Tuning a minibinder against an MntA antitoxin

The starting design is a 67-residue minibinder with three helices, modelled against a mostly helical patch of its target, the MntA family adenylyltransferase antitoxin of a type VII toxin-antitoxin system from Nitratifractor sp.

Target sequence: MREEKITEVLKQEKCIDFALLFGSSAKGSTHPMSDIDIALYLREPMSLLEEGALIAELESVSDRPVDLVLLNDLPQEQPKLAFSILQNHKILFQRHPEKYIEFKEQTYRHYFDQAPMFHLFDEAFIRRINSAAQ

Starting design: SIEELKKEYFEKAEAIAEKFEELGLSEEFIDWFYEKVESKAEAANAEQLKRWIEFLENFLEFLKKEQ

The predicted pose of the binder on its target:
Amino acid sequence: MREEKITEVLKQEKCIDFALLFGSSAKGSTHPMSDIDIALYLREPMSLLEEGALIAELESVSDRPVDLVLLNDLPQEQPKLAFSILQNHKILFQRHPEKYIEFKEQTYRHYFDQAPMFHLFDEAFIRRINSAAQ
Amino acid sequence: SIEELKKEYFEKAEAIAEKFEELGLSEEFIDWFYEKVESKAEAANAEQLKRWIEFLENFLEFLKKEQ
């Protein structure tokens, strides 16, 4: 199975605290040429060269395009994406299960902090209605 | 009334905190969540509380799908 080979490649990278499969591959998609979306939590940063080499190896063993997403700062930088990954993913492996729990906590913290009491659109719309009524 | 809305808001927050505990999230995180919930309610008007209740309901439904 391609998932098993992907996991074997990822486990060789000691800097990976845990790895997730997400997107269409996590849903059991049967699309033959769909991308494989992999999310990584790293103990230490990976250089662009190291990342590119990892992608190339993953594509070699899977025969499909691979996208990597780094989770370490994702809750801050793209809270909606981090949350969507948690909504539908599969754990490929965890070296440190506590890091997965910590990622969930950070994702929920930033997701709550980004939650508006009012949508910007809703506030702007209400102001326009009130101004037009005067 | 605002008092009824605050009661509903805190009931939803408590349900979420129970799910957080079931999922194994830390006490420090759950305490942070309660502080956040209280802070939001202190300055909220009725319209804000209604929107926050809806947000918490959707979030609770997400947590219920977690296994």

The binder's F20, L25, F29, W32 and F33 gather along the target helix bearing E105, Y108, R109 and F112. From its third helix, W52, F55, F59 and F62 cover a strip running from target M117 to F83, L86 and Q87. Binder S26 hydrogen bonds to target E105, while E28, K36 and E66 form salt bridges with target R109, D113 and K104, respectively. All structures and effects here are model predictions, untested by experiment. Each round mutates the reference, the best design so far.

Round 1. Binder L23, in the first helix, only grazes target I101. What does L23K do?

Result: The ranking is essentially unchanged, and the starting design remains the reference. Lysine brushes target I101 and K104, suggesting a peripheral position that contributes little.

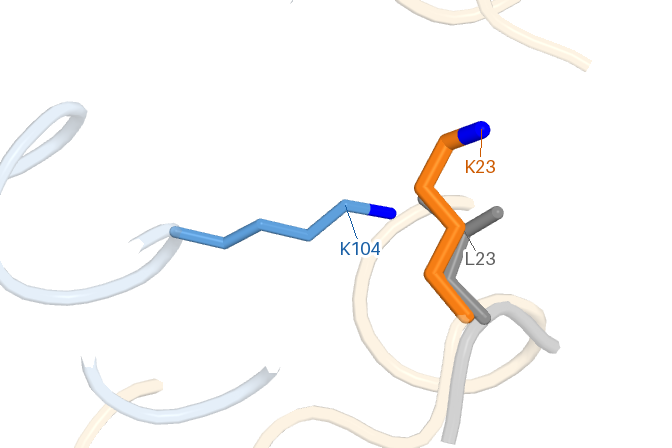
L23K beside target K104, with the old side chain in gray, the new one in orange and the target in blue. In every panel, a dashed line is a polar contact in that particular model; only those that persist from model to model count as bonds in the text.

Round 2. In the second helix, F29 rests against target E105, Y108 and R109, while E47 in the third has no lasting target contact. How do F29Q and E47I fare together?

Result: The predicted loss is large, and the pair is dropped. The binder can no longer be placed reliably. Trading an interface ring for a polar amide is the likelier cause, though E47I may contribute.

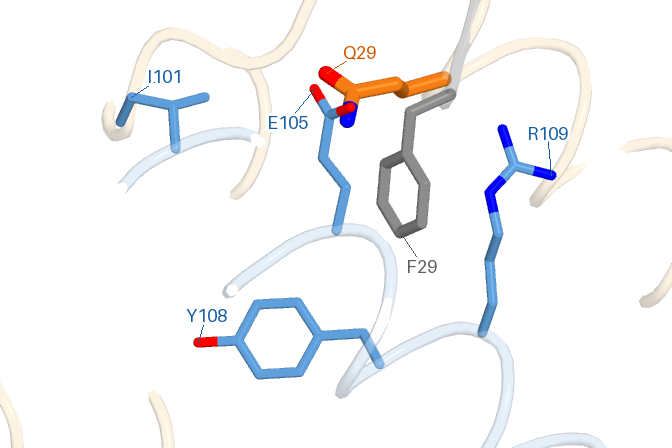
F29Q, overlaid on the earlier pose, with target I101, E105, Y108 and R109.

Round 3. In the third helix, R51 skims target H119 and D122, and E57 has no steady partner on the target. What follows from R51Q with E57K?

Result: The predicted effect is neutral, so the reference stands. Q51 lightly touches target L120, and K57 stays unengaged. Neither position seems to bear much of the interface.

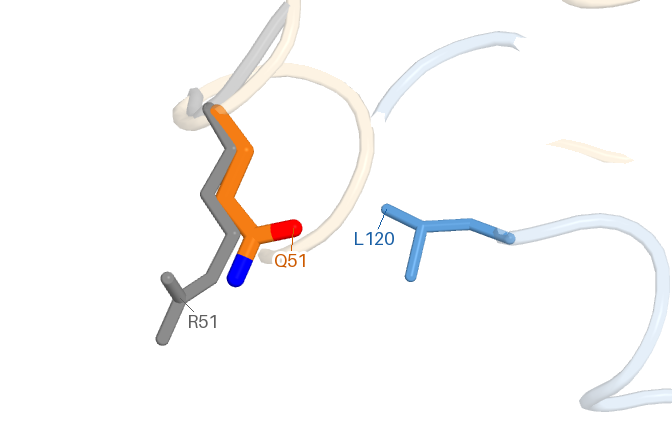
R51Q near target L120, with the old binder overlaid on the new pose.

Round 4. Also in the third helix, F55 contacts target Y111, F112 and A115, and F59 contacts target F83, Y108, Y111 and F112. What happens with F55M and F59V?

Result: The variant ranks far lower and is discarded. No dependable pose emerges. Both replacements are hydrophobic, so the rings probably supply size and shape as well, although their separate shares are unknown.

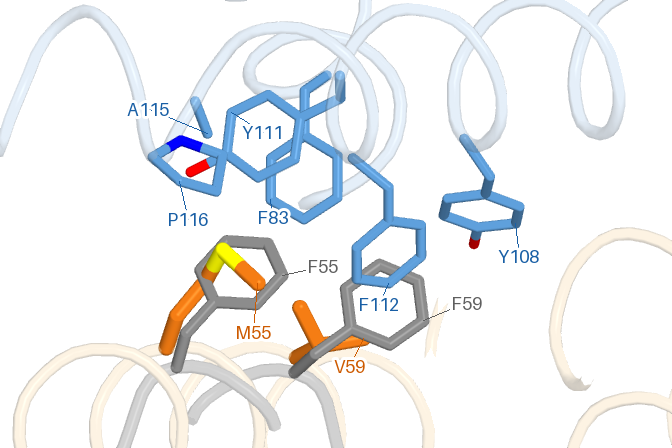
F55M and F59V among target F83, Y108, Y111, F112 and A115.

Round 5. F33, in the second helix, leans on target F112. How does F33M compare?

Result: It ranks lower, and phenylalanine stays. Methionine still meets F112, and binder K36 gains contact with target F118. A flexible chain may fit the aromatic face of F112 less well than a ring does.

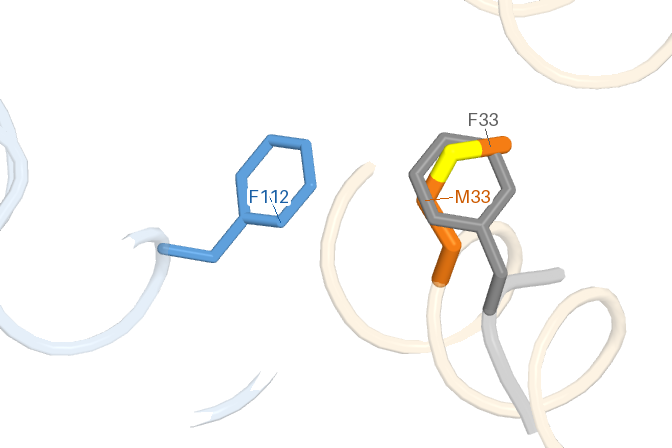
F33M next to target F112.

Round 6. W52, in the third helix, lies against target M117. What is the effect of W52M?

Result: This is a predicted gain, and the variant becomes the reference. M52 only grazes M117, so the contacts do not explain it. Perhaps a smaller, more flexible side chain lets its neighbors settle better.

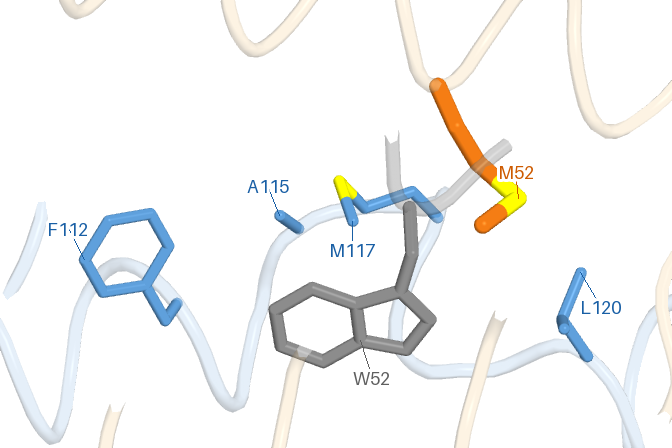
W52M with target F112, A115, M117 and L120.

Round 7. F20, in the first helix, touches target Y108. K40, in the second, lies against target F118 and hydrogen bonds to its backbone. Where do F20M and K40Y leave the design?

Result: The predicted effect is negative, and neither is kept. Y40 meets target M117 and F121, and binder L63 reaches Y108, but M20 loses steady contact and binder K36 loses its bridge to target D113. The new packing apparently fails to repay the losses, and either mutation could be responsible.

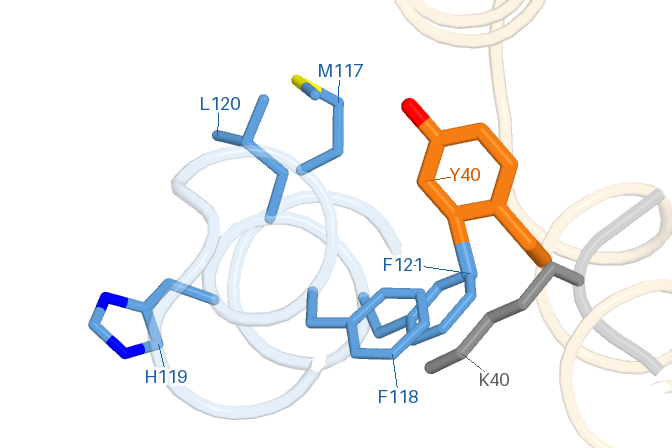
K40Y alongside target residues M117 to F121.

Round 8. Near the end of the third helix, E66 forms a salt bridge with target K104 and a hydrogen bond with target Y108. What comes of E66L?

Result: A large predicted loss leaves glutamate in place. Leucine merely brushes target L86, Q87 and Y108. It can make neither polar interaction, which probably explains the drop.

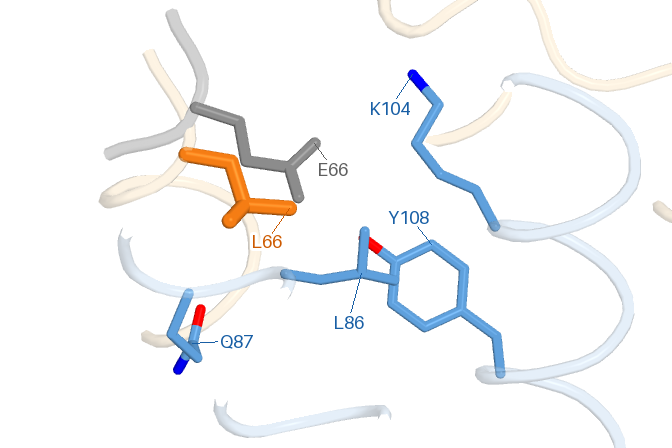
E66L with target L86, Q87, K104 and Y108.

Round 9. Binder F29 covers target E105, Y108 and R109, while F59 sits against target F83, Y108 and F112. How does F29Q rank when joined by F59M?

Result: It ranks far lower, so the reference holds. The pose becomes uncertain. Both variants carrying F29Q behave this way, casting suspicion on it without isolating it; here, two rings around Y108 go at once.

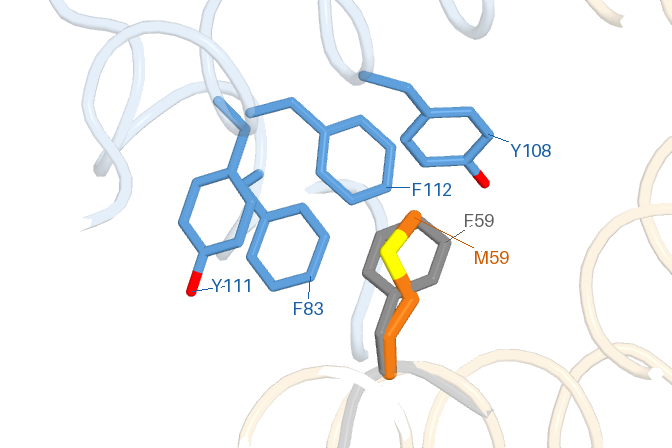
F59M, overlaid on the earlier pose, with target F83, Y108, Y111 and F112.

Round 10. Binder loop residue L25 contacts target I101, E105 and Y108, and F59 again meets F83, Y108 and F112. What do L25T and F59L do?

Result: The predicted effect is strongly negative, and both are set aside. The binder finds no reliable placement. Valine, methionine and leucine at 59 all accompany large losses, suggesting that the aromatic site wants a ring, but each comes with a second mutation.

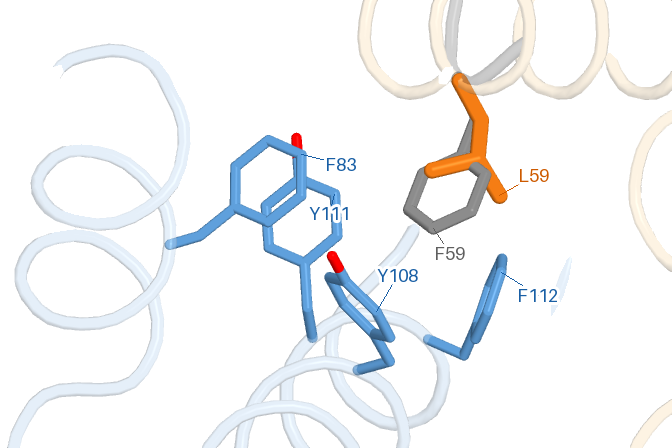
F59L, overlaid on the earlier pose, among target F83, Y108, Y111 and F112.

Round 11. In the third helix, L63 grazes target Y108, while E66 bonds with target K104 and Y108. What happens with L63R and E66Q?

Result: The pair ranks far lower and is not retained. R63 hydrogen bonds to target Q87, which Q66 also touches. Binder L23 gains contacts with K104 and Y108, but W32 leaves target F112, and F62 leaves target L86 and Y108. As with E66L, the missing negative charge is a plausible cause, though arginine may also shift the fit.

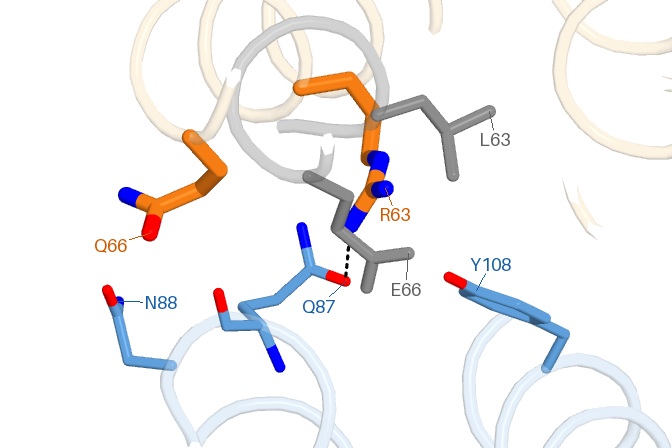
L63R and E66Q near target Q87, N88 and Y108, with the old binder overlaid on the new pose.

Round 12. In the second helix, W32 lies on target R109 and F112, and F33 also meets F112. How do W32Q and F33K fare?

Result: The predicted loss is large, and both rings stay. No trustworthy pose is found. Polar and charged side chains are probably poor cover for the hydrophobic F112.

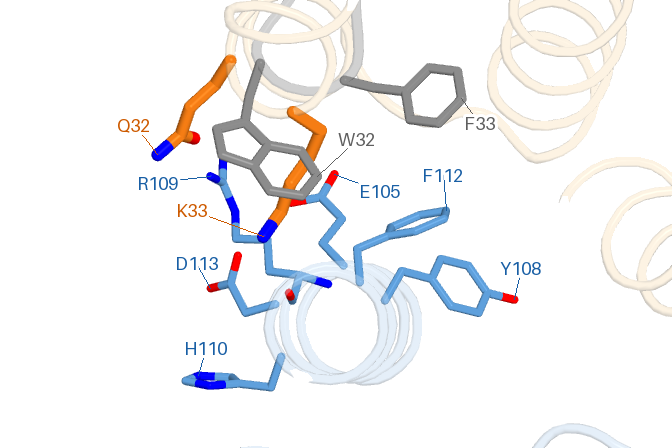
W32Q and F33K, overlaid on the earlier pose, near target Y108, R109, F112 and D113.

Round 13. Binder A43 sits in a loop without steady target contact, while F62, in the third helix, meets target F83, L86, Q87 and Y108. What follows from A43P with F62Y?

Result: The predicted effect is positive, and both enter the reference. Y62 preserves the ring's contacts and adds a hydrogen bond to Y108. P43 remains off the target but may stiffen the loop. Either could account for the gain.

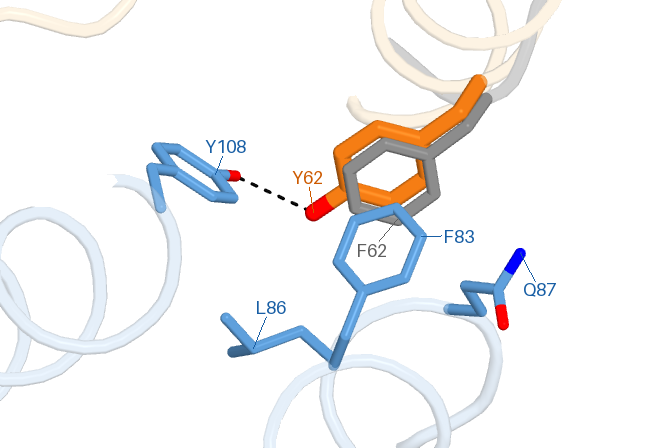
F62Y with target F83, L86, Q87 and Y108.

Round 14. Binder F20 rests on target Y108, and K36, in the second helix, forms a salt bridge with target D113. What is the effect of F20H and K36Q?

Result: The variant ranks far lower and is dropped. H20 has no lasting contact, and Q36 touches target F112 instead of D113. Binder L56 and L63 gain packing, but L25 loses target I101, and F59 loses target Y111 and F112. Removing a hydrophobic contact and a charge pair together may unsettle the interface.

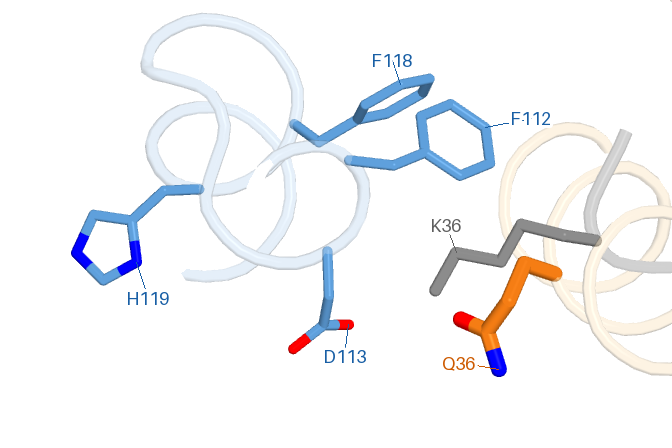
K36Q with target F112, D113, F118 and H119.

Round 15. Binder K40 touches target F118 and hydrogen bonds to its backbone, while loop residue E42 has no steady target partner. Where do K40S and E42P leave the design?

Result: It ranks higher and becomes the reference. S40 still touches F118 without the hydrogen bond, P42 stays unengaged, and binder L25 loses target I101. These contacts do not account for the gain. Proline might favor the loop's shape, but its effect cannot be separated from serine's.

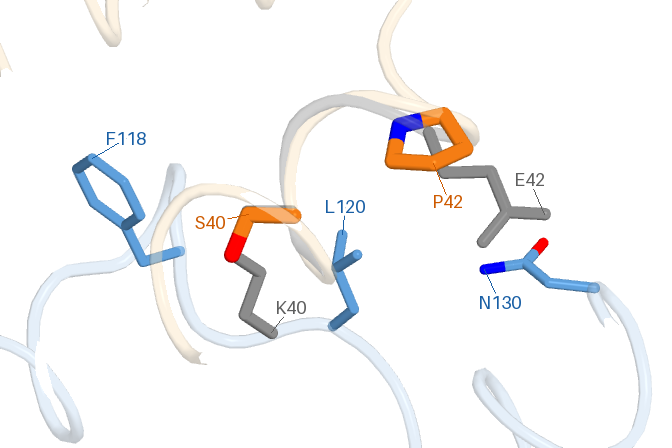
K40S and E42P with target F118, L120 and N130, the old binder overlaid on the new pose.

Round 16. Binder F33 leans on target F112, and E66 pairs with target K104. What comes of F33S with E66L?

Result: A large predicted loss rules the pair out. S33 loses steady contact, L66 only skims target Y108, and binder K36 leaves target F118. E66L was costly alone, so the added cost of serine is unclear.

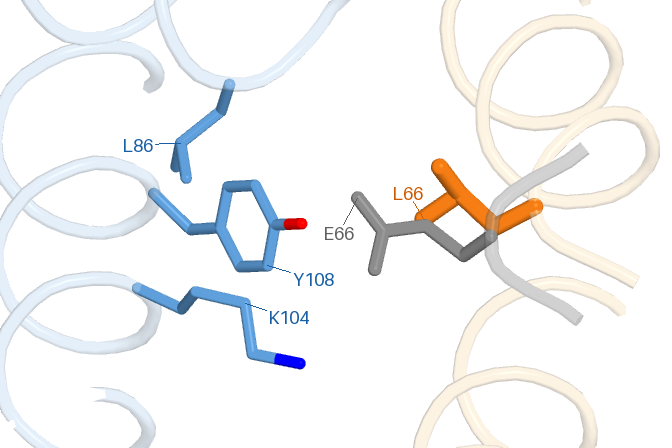
E66L near target L86, K104 and Y108.

Round 17. Binder W32 lies against target R109, and loop residue P42 makes no steady target contact. How do W32H and P42Q compare with the reference?

Result: The predicted effect is strongly negative, and neither is adopted. H32 still touches R109 and adds a hydrogen bond to it, while binder K36 loses target F118. That bond apparently cannot offset the smaller ring, the lost proline, or both.

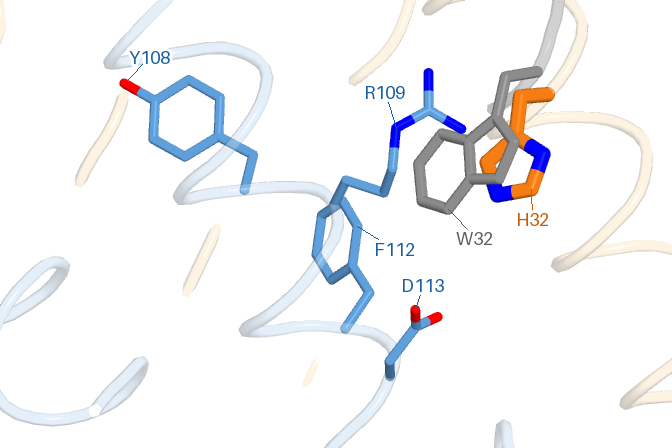
W32H with target Y108, R109, F112 and D113.

Round 18. In the third helix, F55 now spans target Y111, F112, A115, M117 and F118. What does F55V do?

Result: It ranks lower, so phenylalanine remains. Valine reaches only M117, and binder M52 loses its own contact there. The short, branched side chain seems too small for this broad hydrophobic patch.

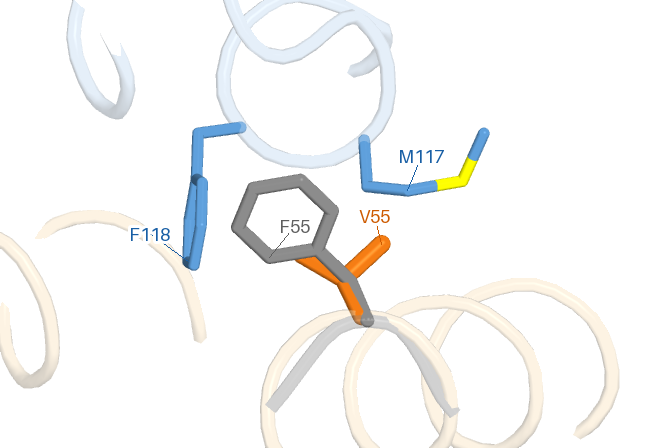
F55V near target M117 and F118, with the old binder overlaid on the new pose.

The best design comes from round 15. It carries K40S, E42P, A43P, W52M and F62Y, ranks far higher than the start, and has a confidently predicted interface.

Final design: SIEELKKEYFEKAEAIAEKFEELGLSEEFIDWFYEKVESSAPPANAEQLKRMIEFLENFLEYLKKEQ

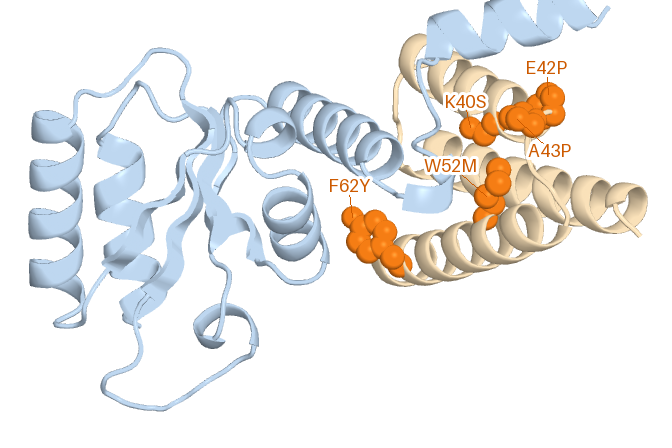
The final complex, with the target pale blue, the binder pale orange and side chains that differ from the start as orange spheres.

For this target, the predictions favor broad aromatic cover over F83, Y108, Y111, F112 and the neighboring R109. Single mutations support phenylalanine at binder positions 33 and 55. Paired mutations suggest, less firmly, keeping F20, F29, W32 and F59, along with the hydrophobic L25. Tyrosine appears to suit position 62, combining ring packing with a hydrogen bond to target Y108. Bulk is not favored everywhere: methionine ranks above tryptophan at 52, beside target M117.

Around that core, the predictions favor complementary charges, most clearly binder E66 opposite target K104 and more tentatively K36 opposite D113. Serine at 40 and prolines at 42 and 43 are favored in the combinations tried. The changes to avoid are shrinking the core rings, making them polar, and removing the charge at 66, even when a new hydrogen bond or contact appears in exchange.